A binder for this site on the DUF5105 domain-containing protein from Bacillales faces a mixed chemical problem. The surface is built mostly from β-strands, and it presents aromatic rings among acidic and basic side chains. Covering the rings removes nonpolar surface from water, but the neighbouring charges resist losing their water unless they gain suitable partners.

Target sequence: MNKLVILLLFLLLLSGCKDDSTKVNEVNGIEKDLQSQIAQLEIEKKQLKDQVTEMQKILDEERDSLRTTMNLTFKLLTAMEKKDFIYISSIASSNVQIDEQDSSILFDQQNYRLELTDKTVHNLENLEYRFYDLEDDKMTIGFAKYFLEGHSTIYFEFINVEGTWLIDYIVTNA

Starting minibinder, 66 residues: MITEQDLFRELRDLERDLKEIKAEGGDPEALKQVKYQVFDVLAEAQKNGLLSPEIQAFAEKIEAAI

Here is the predicted structure of the unmutated complex.
């Protein structure tokens, strides 16, 4: 039997042992990688769950803010029609001044006067909701007011001051 | 009767107004009114069954530029 053949068989045996050690290390490496992936997926799952919970909270707060400001808008429309300046003042921000003598609402920041004339307050029951826009502490609610040949718009802008929604600006256009 | 072409015209007019406002110093109140008018155009489009992907994309382009 040739000594070279014996040496080659011995080298193959060493290679087989090395292959067996490599398989054990490879399996341990795969298992460690899978355990790492599981741990990472658990973290990502928790992060996504927390994000969903936070999104649900934000949506619930937005719905409640819209409900509150929409209800204030209906009461404000009635108060404007009746010139109930006590009520208007009670829900007004510091931007809003009342001129009872001229039946007007003044908006200081905009330098704008809204006169509560029959034209302004007429047919407020025919308003059609168009949109709302909530940005931080500000809620804007837009309506269309229809008449025979078209429509105009009226916007109600509310600001949240320490948890209370107050009317801050009212603008109408033809 | 309002058409999709009428809505595109209104949006083009609003885009022009926005550019003019920005060129004149970008008055925040004027910019806010452009935003509201874009929202009103989208509401009109929806009411009339004319709220196409093209109308939405144009309105989004204008709003993003505010």
């Amino acid at each position: 039997m040739n000594k070279l053949v014996i040496l080659l068989l011995f080298l193959l045996l060493l290679s087989g042992c090395k292959d067996d050690s490599t398989k054990v290390n490879e399996v341990n490496g795969i298992e460690k990688d899978l355990q790492s992936q599981i741990a990472q997926l658990e973290i990502e799952k928790k992060q996504l769950k927390d994000q969903v919970t936070e999104m649900q909270k934000i949506l619930d707060e937005e719905r409640d803010s819209l409900r509150t400001t929409m209800n204030l808008t209906f009461k404000l429309l009635t108060a404007m029609e009746k010139k109930d300046f006590i009520y208007i003042s009670s829900i007004a921000s510091s931007n809003v001044q009342i001129d009872e003598q001229d039946s007007s609402i003044l908006f200081d920041q905009q330098n704008y006067r809204l006169e509560l004339t029959d034209k302004t307050v007429h047919n407020l029951e025919n308003l059609e909701y168009r949109f709302y826009d909530l940005e931080d502490d500000k809620m804007t609610i837009g309506f269309a007011k229809y008449f025979l040949e078209g429509h105009s718009t009226i916007y109600f802008e509310f600001i949240n001051v320490e948890g209370t929604w107050l009317i801050d600006y009212i603008v109408t256009n033809a | 009767m309002i058409t999709e072409q009428d809505l595109f015209r209104e949006l083009r007019d609003l885009e022009r107004d926005l550019k003019e406002i920005k060129a004149e110093g970008g008055d925040p109140e004027a910019l806010k009114q452009v935003k509201y008018q874009v929202f009103d155009v989208l509401a009109e489009a929806q009411k009339n069954g004319l709220l196409s992907p093209e109308i939405q994309a144009f309105a989004e382009k204008i709003e993003a530029a505010i």

The binder lays its second helix across the strands. Its Tyr36 and Phe39 lie against target Phe131, its Lys32, Lys35 and Lys47 pair with target carboxylates, and its Asp40 and Glu44 pair with target Arg130. All structures and changes in binding described here are predicted, not measured. Each mutant is compared with the parent sequence, the best design up to that point.

## Mutant 1: Glu29Lys

For the Glu29Lys mutant, the predicted strength of binding falls sharply. Binder Glu29, on helix 2, only grazes target Tyr169, yet with lysine there the complex cannot be modelled reliably. So slight a contact does not explain the loss, and the parent sequence stands.

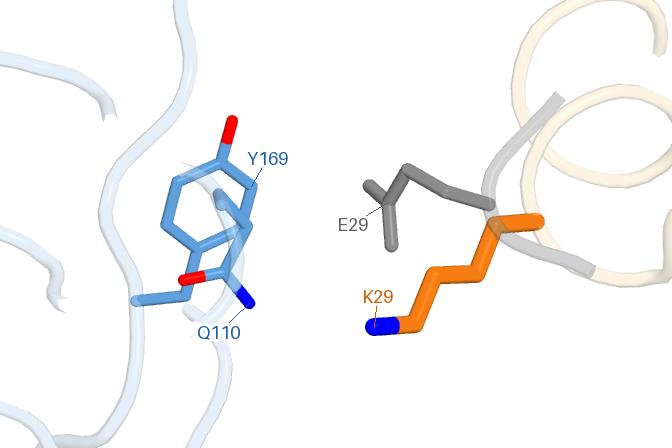
Glu29Lys near target Gln110 and Tyr169, with the old side chain gray, the new one orange and target residues blue. Each close-up shows one of several predicted models, with close polar atoms joined by dashes; the text goes by what most predictions agree on, which may be fewer bonds.

## Mutant 2: Lys35Gly

The Lys35Gly mutant should bind far less tightly than the parent sequence. Binder Lys35 forms salt bridges with target Asp133 and Glu135. Glycine cannot reach them and also tends to loosen helices, so either effect could explain why no clear binding mode remains.

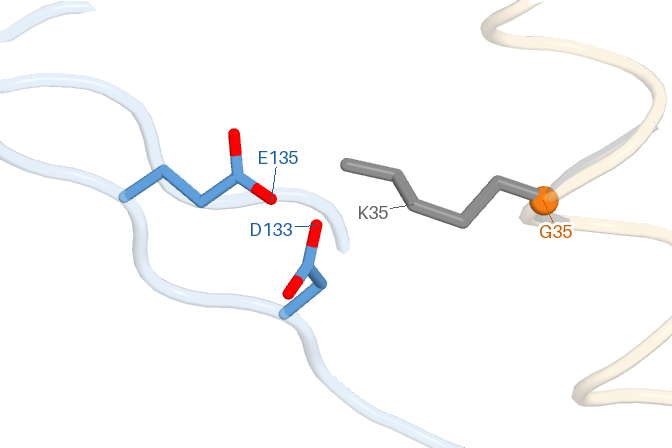
Lys35Gly, overlaid on the parent pose, beside target Asp133 and Glu135.

## Mutant 3: Lys35Asp

Carrying Lys35Asp, the binder is predicted to engage the target much less readily. A carboxylate would now face target Asp133 and Glu135, replacing attraction with repulsion. Together with the glycine result, this suggests that the positive charge matters. Lysine stays.

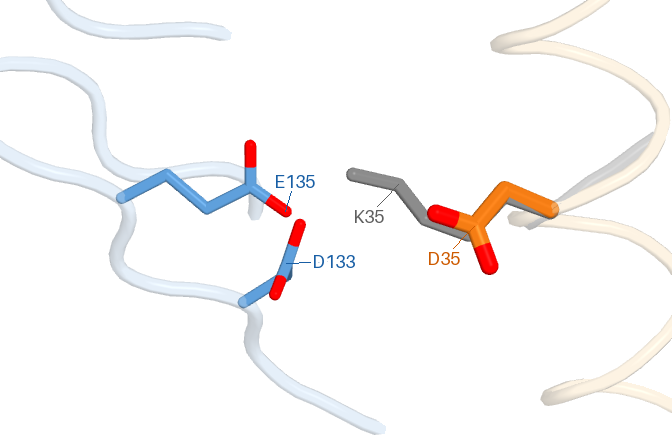
Lys35Asp, overlaid on the parent pose, beside target Asp133 and Glu135.

## Mutant 4: Tyr36Arg

The computed effect of Tyr36Arg on affinity is strongly detrimental. Binder Tyr36 rests against target Phe131, Thr140 and Tyr155, and hydrogen-bonds to the threonine. The mutant finds no dependable placement, probably because a flexible, charged side chain replaces a ring poorly on this partly aromatic patch.

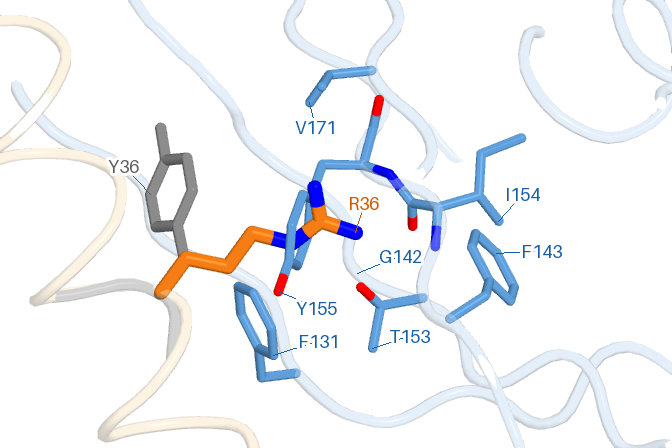
Tyr36Arg, overlaid on the parent pose, among target Phe131, Thr153, Tyr155 and Val171.

## Mutant 5: Glu29Arg, Phe39Met, Ala43Gly

Predicted affinity following Glu29Arg, Phe39Met and Ala43Gly turns out lower. In the parent sequence, Phe39 covers target Phe131 and Asp133, while Ala43 touches target Arg130. Removing the ring and the methyl group may thin this packing, but the new geometry is uncertain, and the charge reversal at binder position 29 could also contribute.

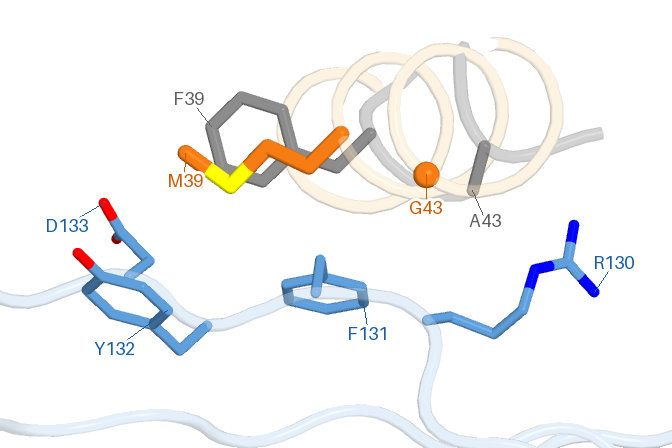
Phe39Met and Ala43Gly near target Arg130, Phe131 and Asp133.

## Mutant 6: Lys35Val, Asp40Glu, Ala43Val

With Lys35Val, Asp40Glu and Ala43Val applied, binding is expected to be greatly reduced. Valine cannot supply the salt bridges of binder Lys35. Binder Asp40 makes a salt bridge and a backbone hydrogen bond with target Arg130, an arrangement that a longer acid or a bulkier neighbour at position 43 might disturb.

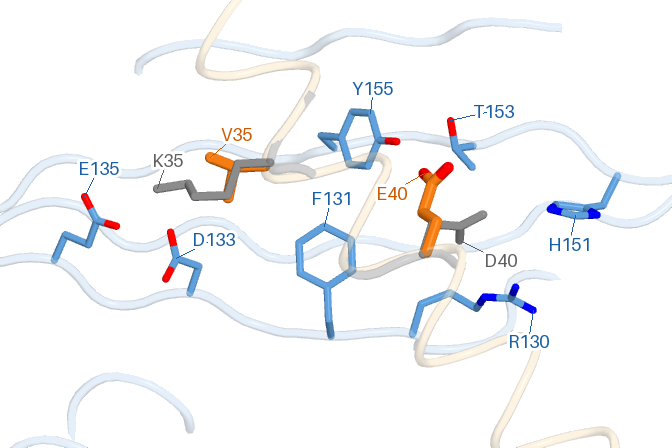
Asp40Glu and Lys35Val, overlaid on the parent pose, near target Arg130, Asp133 and Glu135.

## Mutant 7: Glu29Tyr, Tyr36Glu, Gln37Met, Glu44His

For the mutant combining Glu29Tyr, Tyr36Glu, Gln37Met and Glu44His, modelled binding strength shrinks drastically. Binder Glu29 and Gln37 only brush the target, whereas Tyr36 provides aromatic packing and Glu44 pairs with target Arg130. Losing these last interactions is a plausible cause, though the effects cannot be separated.

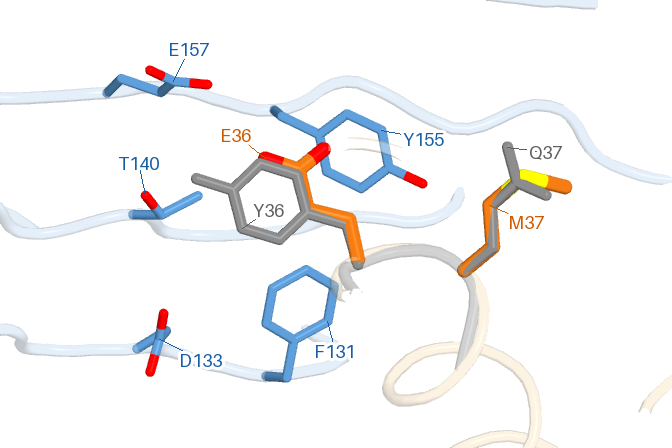
Tyr36Glu and Gln37Met, overlaid on the parent pose, near target Phe131, Thr140 and Tyr155.

## Mutant 8: Glu63Lys

The Glu63Lys mutant should bind more tightly than the parent sequence. Binder position 63, on helix 3, makes no lasting target contact with either side chain. Elsewhere, binder Lys32 settles against target Glu157, and binder Asp40 exchanges its backbone hydrogen bond with target Arg130 for a hydrogen bond to target Tyr155. The benefit appears indirect, perhaps because a less negative binder suits this acid-rich site. This mutant becomes the parent sequence.

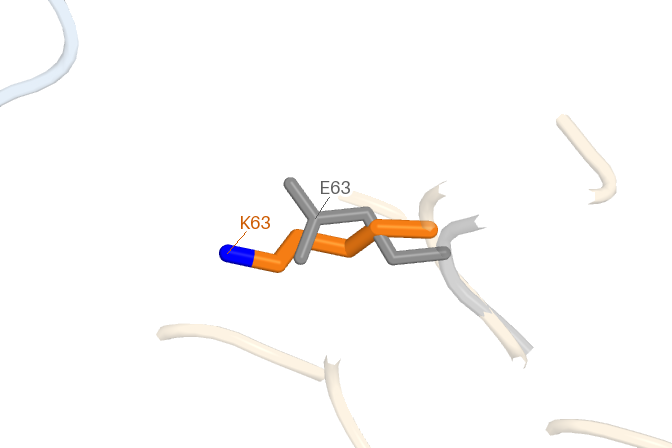
Glu63Lys, with no target residue near enough to be drawn.

## Mutant 9: Lys35Tyr, Tyr36Glu, Glu44Ser, Lys47Ile

Bearing Lys35Tyr, Tyr36Glu, Glu44Ser and Lys47Ile, the binder is expected to associate far less readily. These mutations remove the salt-bridge partners of target Asp133, Glu135, Arg130 and Glu128, along with the ring at binder position 36. Such widespread losses probably explain why no convincing complex forms.

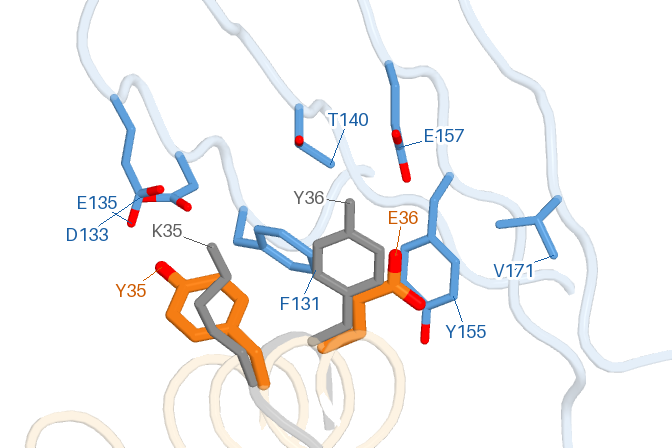
Tyr36Glu and Lys35Tyr, overlaid on the parent pose, near target Phe131, Asp133 and Glu135.

## Mutant 10: Gln33Ile, Tyr36Trp, Phe58Leu

The predicted effect of Gln33Ile, Tyr36Trp and Phe58Leu on affinity is severely detrimental. In the parent sequence, Gln33 hydrogen-bonds to target Asn173, and Tyr36 to target Thr140 and Glu157, while Phe58 on helix 3 has no regular target partner. Losing the amide and hydroxyl may matter, but the mutant complex is too uncertain to establish a cause.

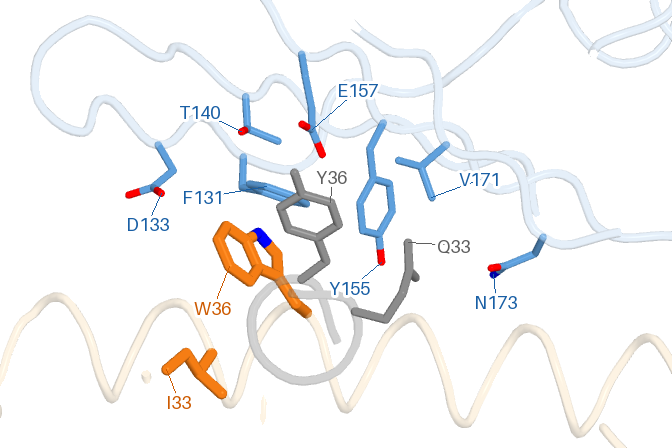
Tyr36Trp and Gln33Ile near target Thr140, Glu157 and Asn173.

## Mutant 11: Lys19Ala, Glu24Arg, Gln33Phe, Tyr36Phe

Computed affinity after Lys19Ala, Glu24Arg, Gln33Phe and Tyr36Phe comes out much lower. The phenylalanines cannot reproduce the side-chain hydrogen bonds of binder Gln33 and Tyr36. Binder Lys19 and Glu24, on helix 1, lack persistent target contacts, although changing their charges could act indirectly.

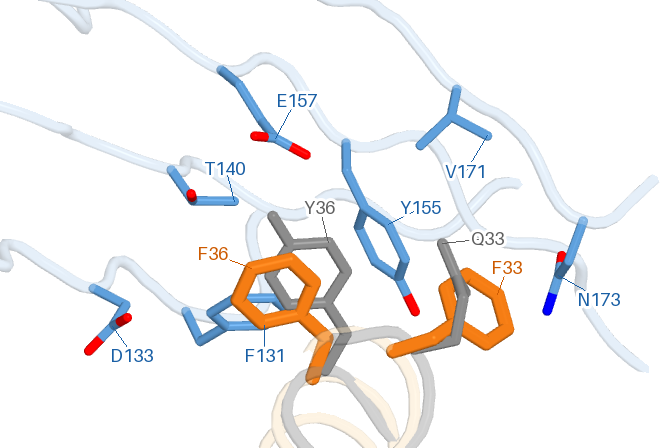
Tyr36Phe and Gln33Phe near target Thr140, Glu157 and Asn173.

## Mutant 12: Gln33Ile, Tyr36Trp, Asp40Ser, Asn48His

With Gln33Ile, Tyr36Trp, Asp40Ser and Asn48His in place, predicted binding is much reduced. The binder adopts a different pose, with Trp36 against a largely nonpolar patch that includes target Met70, Phe74 and Leu77. Binder Ile33 meets target Phe74, Ser40 skims target Met70, and His48 has no stable partner. Losing the salt bridge to target Arg130 may help release the original pose.

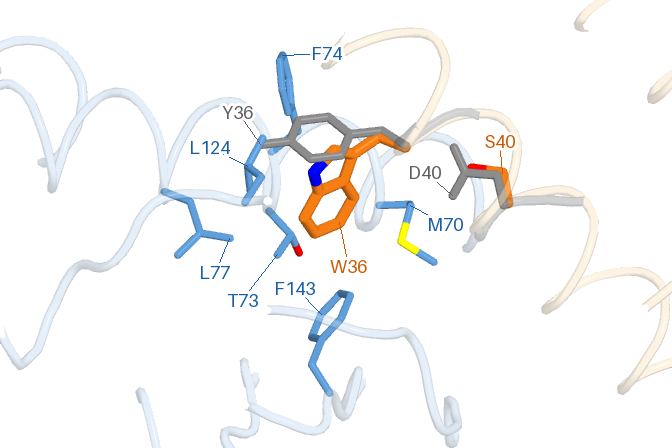
Tyr36Trp and Asp40Ser, with the old binder overlaid on the new pose, near target Met70, Phe74 and Leu77.

## Mutant 13: Pro28Lys, Glu29Gln, Gln33His, Lys63Leu

For the mutant with Pro28Lys, Glu29Gln, Gln33His and Lys63Leu, computed binding strength drops steeply. The binder gives up its recently acquired Lys63 and the glutamine that hydrogen-bonds to target Asn173. Its positions 28 and 29 contribute little direct contact, so the interface offers only a partial explanation.

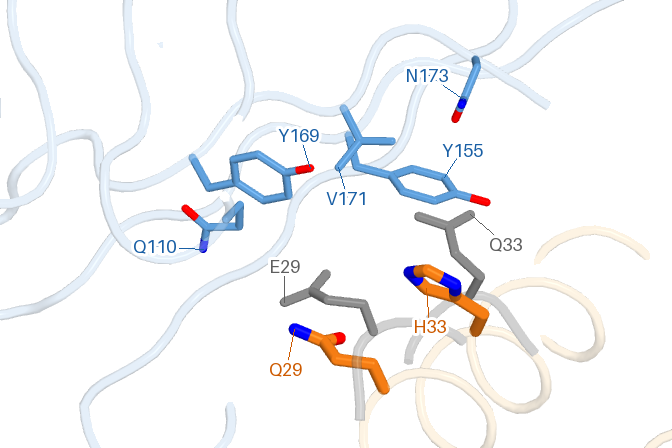
Gln33His and Glu29Gln near target Gln110, Tyr169 and Asn173.

## Mutant 14: Glu44Asn

The Glu44Asn mutant should bind less tightly than the parent sequence. Binder Glu44 forms a salt bridge with target Arg130, which the shorter, neutral asparagine scarcely reaches. Because this mutation is made alone, the lost ion pair is the likely cause, and glutamate is retained.

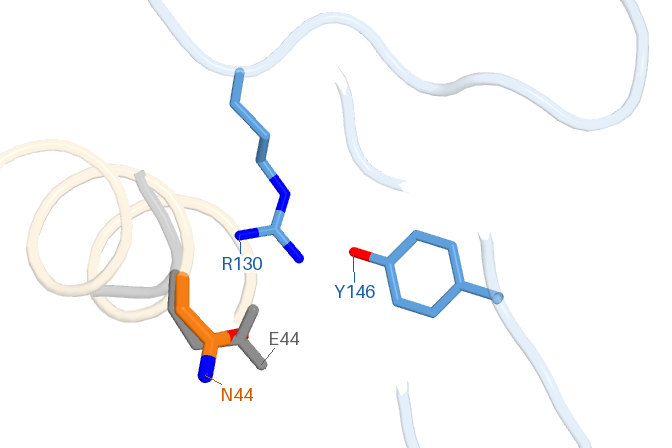
Glu44Asn beside target Arg130 and Tyr146.

## Mutant 15: Gln33Ile, Tyr36Trp, Gln37Asp

Given Gln33Ile, Tyr36Trp and Gln37Asp, the binder is predicted to bind far more readily. The broad indole of Trp36 keeps the packing against target Phe131, Thr140 and Tyr155 and extends it to Glu157, Tyr169 and Val171. Binder Ile33 gives up the hydrogen bond to target Asn173 and lightly touches target Tyr169 and Val171. Binder Asp37, replacing an unengaged glutamine, takes over the hydrogen bond to target Tyr155 from binder Asp40, which now bonds to target His151 and regains its backbone hydrogen bond with Arg130.

Mutants 10 and 12 carry the same isoleucine and tryptophan yet fare poorly, so the value of that pair depends on context. Asp37 may help seat the larger ring, although it is never tested alone. All three mutations enter the parent sequence.

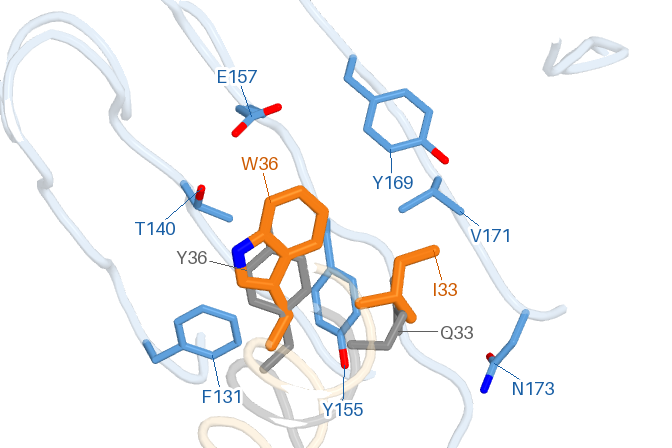
Tyr36Trp and Gln33Ile among target Phe131, Tyr155, Tyr169 and Val171.

## Mutant 16: Glu29Asn, Phe39Leu, Ile55Val, Phe58Leu

The expected effect of Glu29Asn, Phe39Leu, Ile55Val and Phe58Leu on affinity is beneficial. Binder Asn29 stays against target Gln110 but moves the hydrogen bond at this position to target Tyr169, which it also lies against. Leu39 preserves the packing with target Phe131 and Asp133, suggesting that a ring is dispensable there. Val55 and Leu58, on helix 3, make no sustained target contact. The gain belongs to the set, and all four are carried forward.

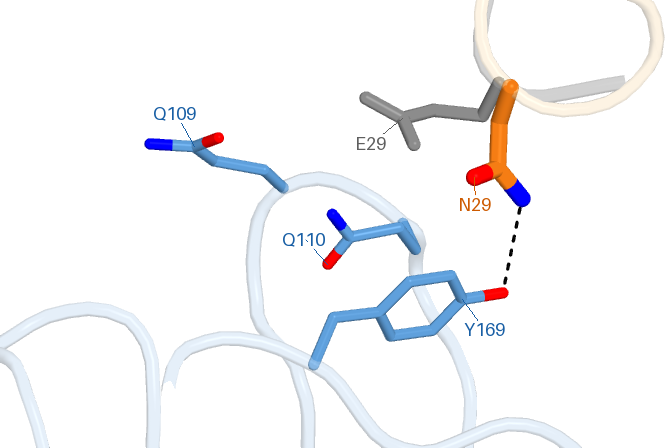
Glu29Asn beside target Gln109, Gln110 and Tyr169.

## Mutant 17: Lys32Glu, Lys35His, Leu39Asn, Asp40Arg

Modelled affinity following Lys32Glu, Lys35His, Leu39Asn and Asp40Arg proves far lower. In the parent pose, binder Glu32 would face target Glu157 and binder Arg40 would face target Arg130, turning salt bridges into like-charge pairs. Mostly neutral histidine and polar asparagine probably also substitute poorly for the charge of Lys35 and the packing of Leu39.

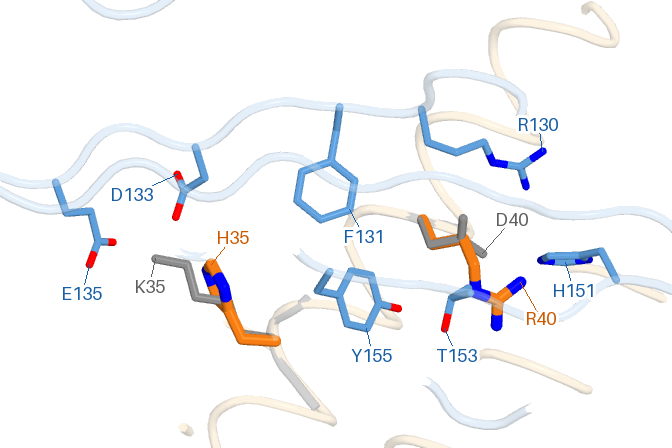
Asp40Arg and Lys35His, overlaid on the parent pose, near target Arg130, Asp133 and Glu135.

## Mutant 18: Lys35Asn, Trp36Leu, Asp37Glu

With Lys35Asn, Trp36Leu and Asp37Glu applied, binding is predicted to be greatly diminished. Asparagine lacks the charge that pairs with target Asp133 and Glu135, leucine covers less surface than tryptophan, and the longer glutamate may misplace the hydrogen bond to target Tyr155. Any of these could contribute, and none is kept.

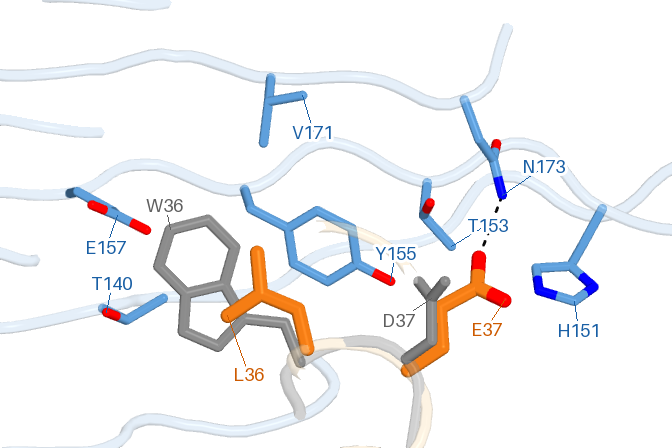
Trp36Leu and Asp37Glu near target Thr140, Tyr155 and Val171.

## The resulting design

The best design is mutant 16, predicted to bind far better than the start. It carries Glu29Asn, Gln33Ile, Tyr36Trp, Gln37Asp, Phe39Leu, Ile55Val, Phe58Leu and Glu63Lys.

Final sequence: MITEQDLFRELRDLERDLKEIKAEGGDPNALKIVKWDVLDVLAEAQKNGLLSPEVQALAEKIKAAI

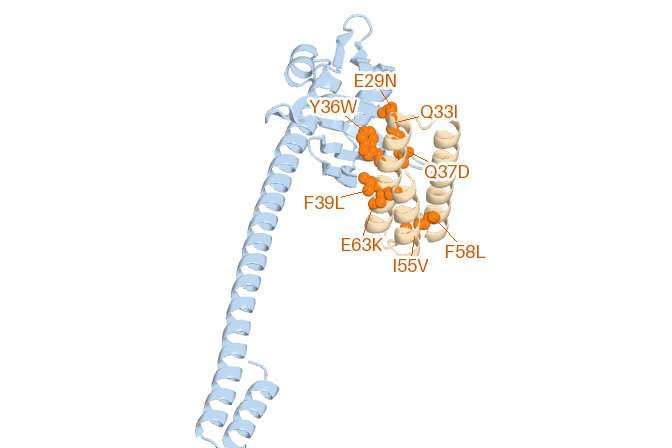
The final complex, with the target pale blue, the binder pale orange and side chains that differ from the start as orange spheres.

The predictions favor a helix with a large aromatic centre and matched charges on either side. At the centre, binder Trp36 covers the patch around target Phe131 and Tyr155, in combination with Ile33 and the hydrogen-bonding Asp37. Nonpolar leucine or phenylalanine serves at binder position 39, alanine fits at 43, and asparagine at 29 reaches target Tyr169.

Around this centre, the favored binder places lysines at 32, 35 and 47, opposite target Glu157, the Asp133 and Glu135 pair, and Glu128, respectively. Acids at binder positions 40 and 44 meet target Arg130, and lysine at 63 appears to help from outside the interface. Single mutations argue against lysine at 29, arginine at 36, and giving up Lys35 or Glu44. Combined mutations add a more tentative warning against replacing Asp40 or putting a nonaromatic side chain at position 36.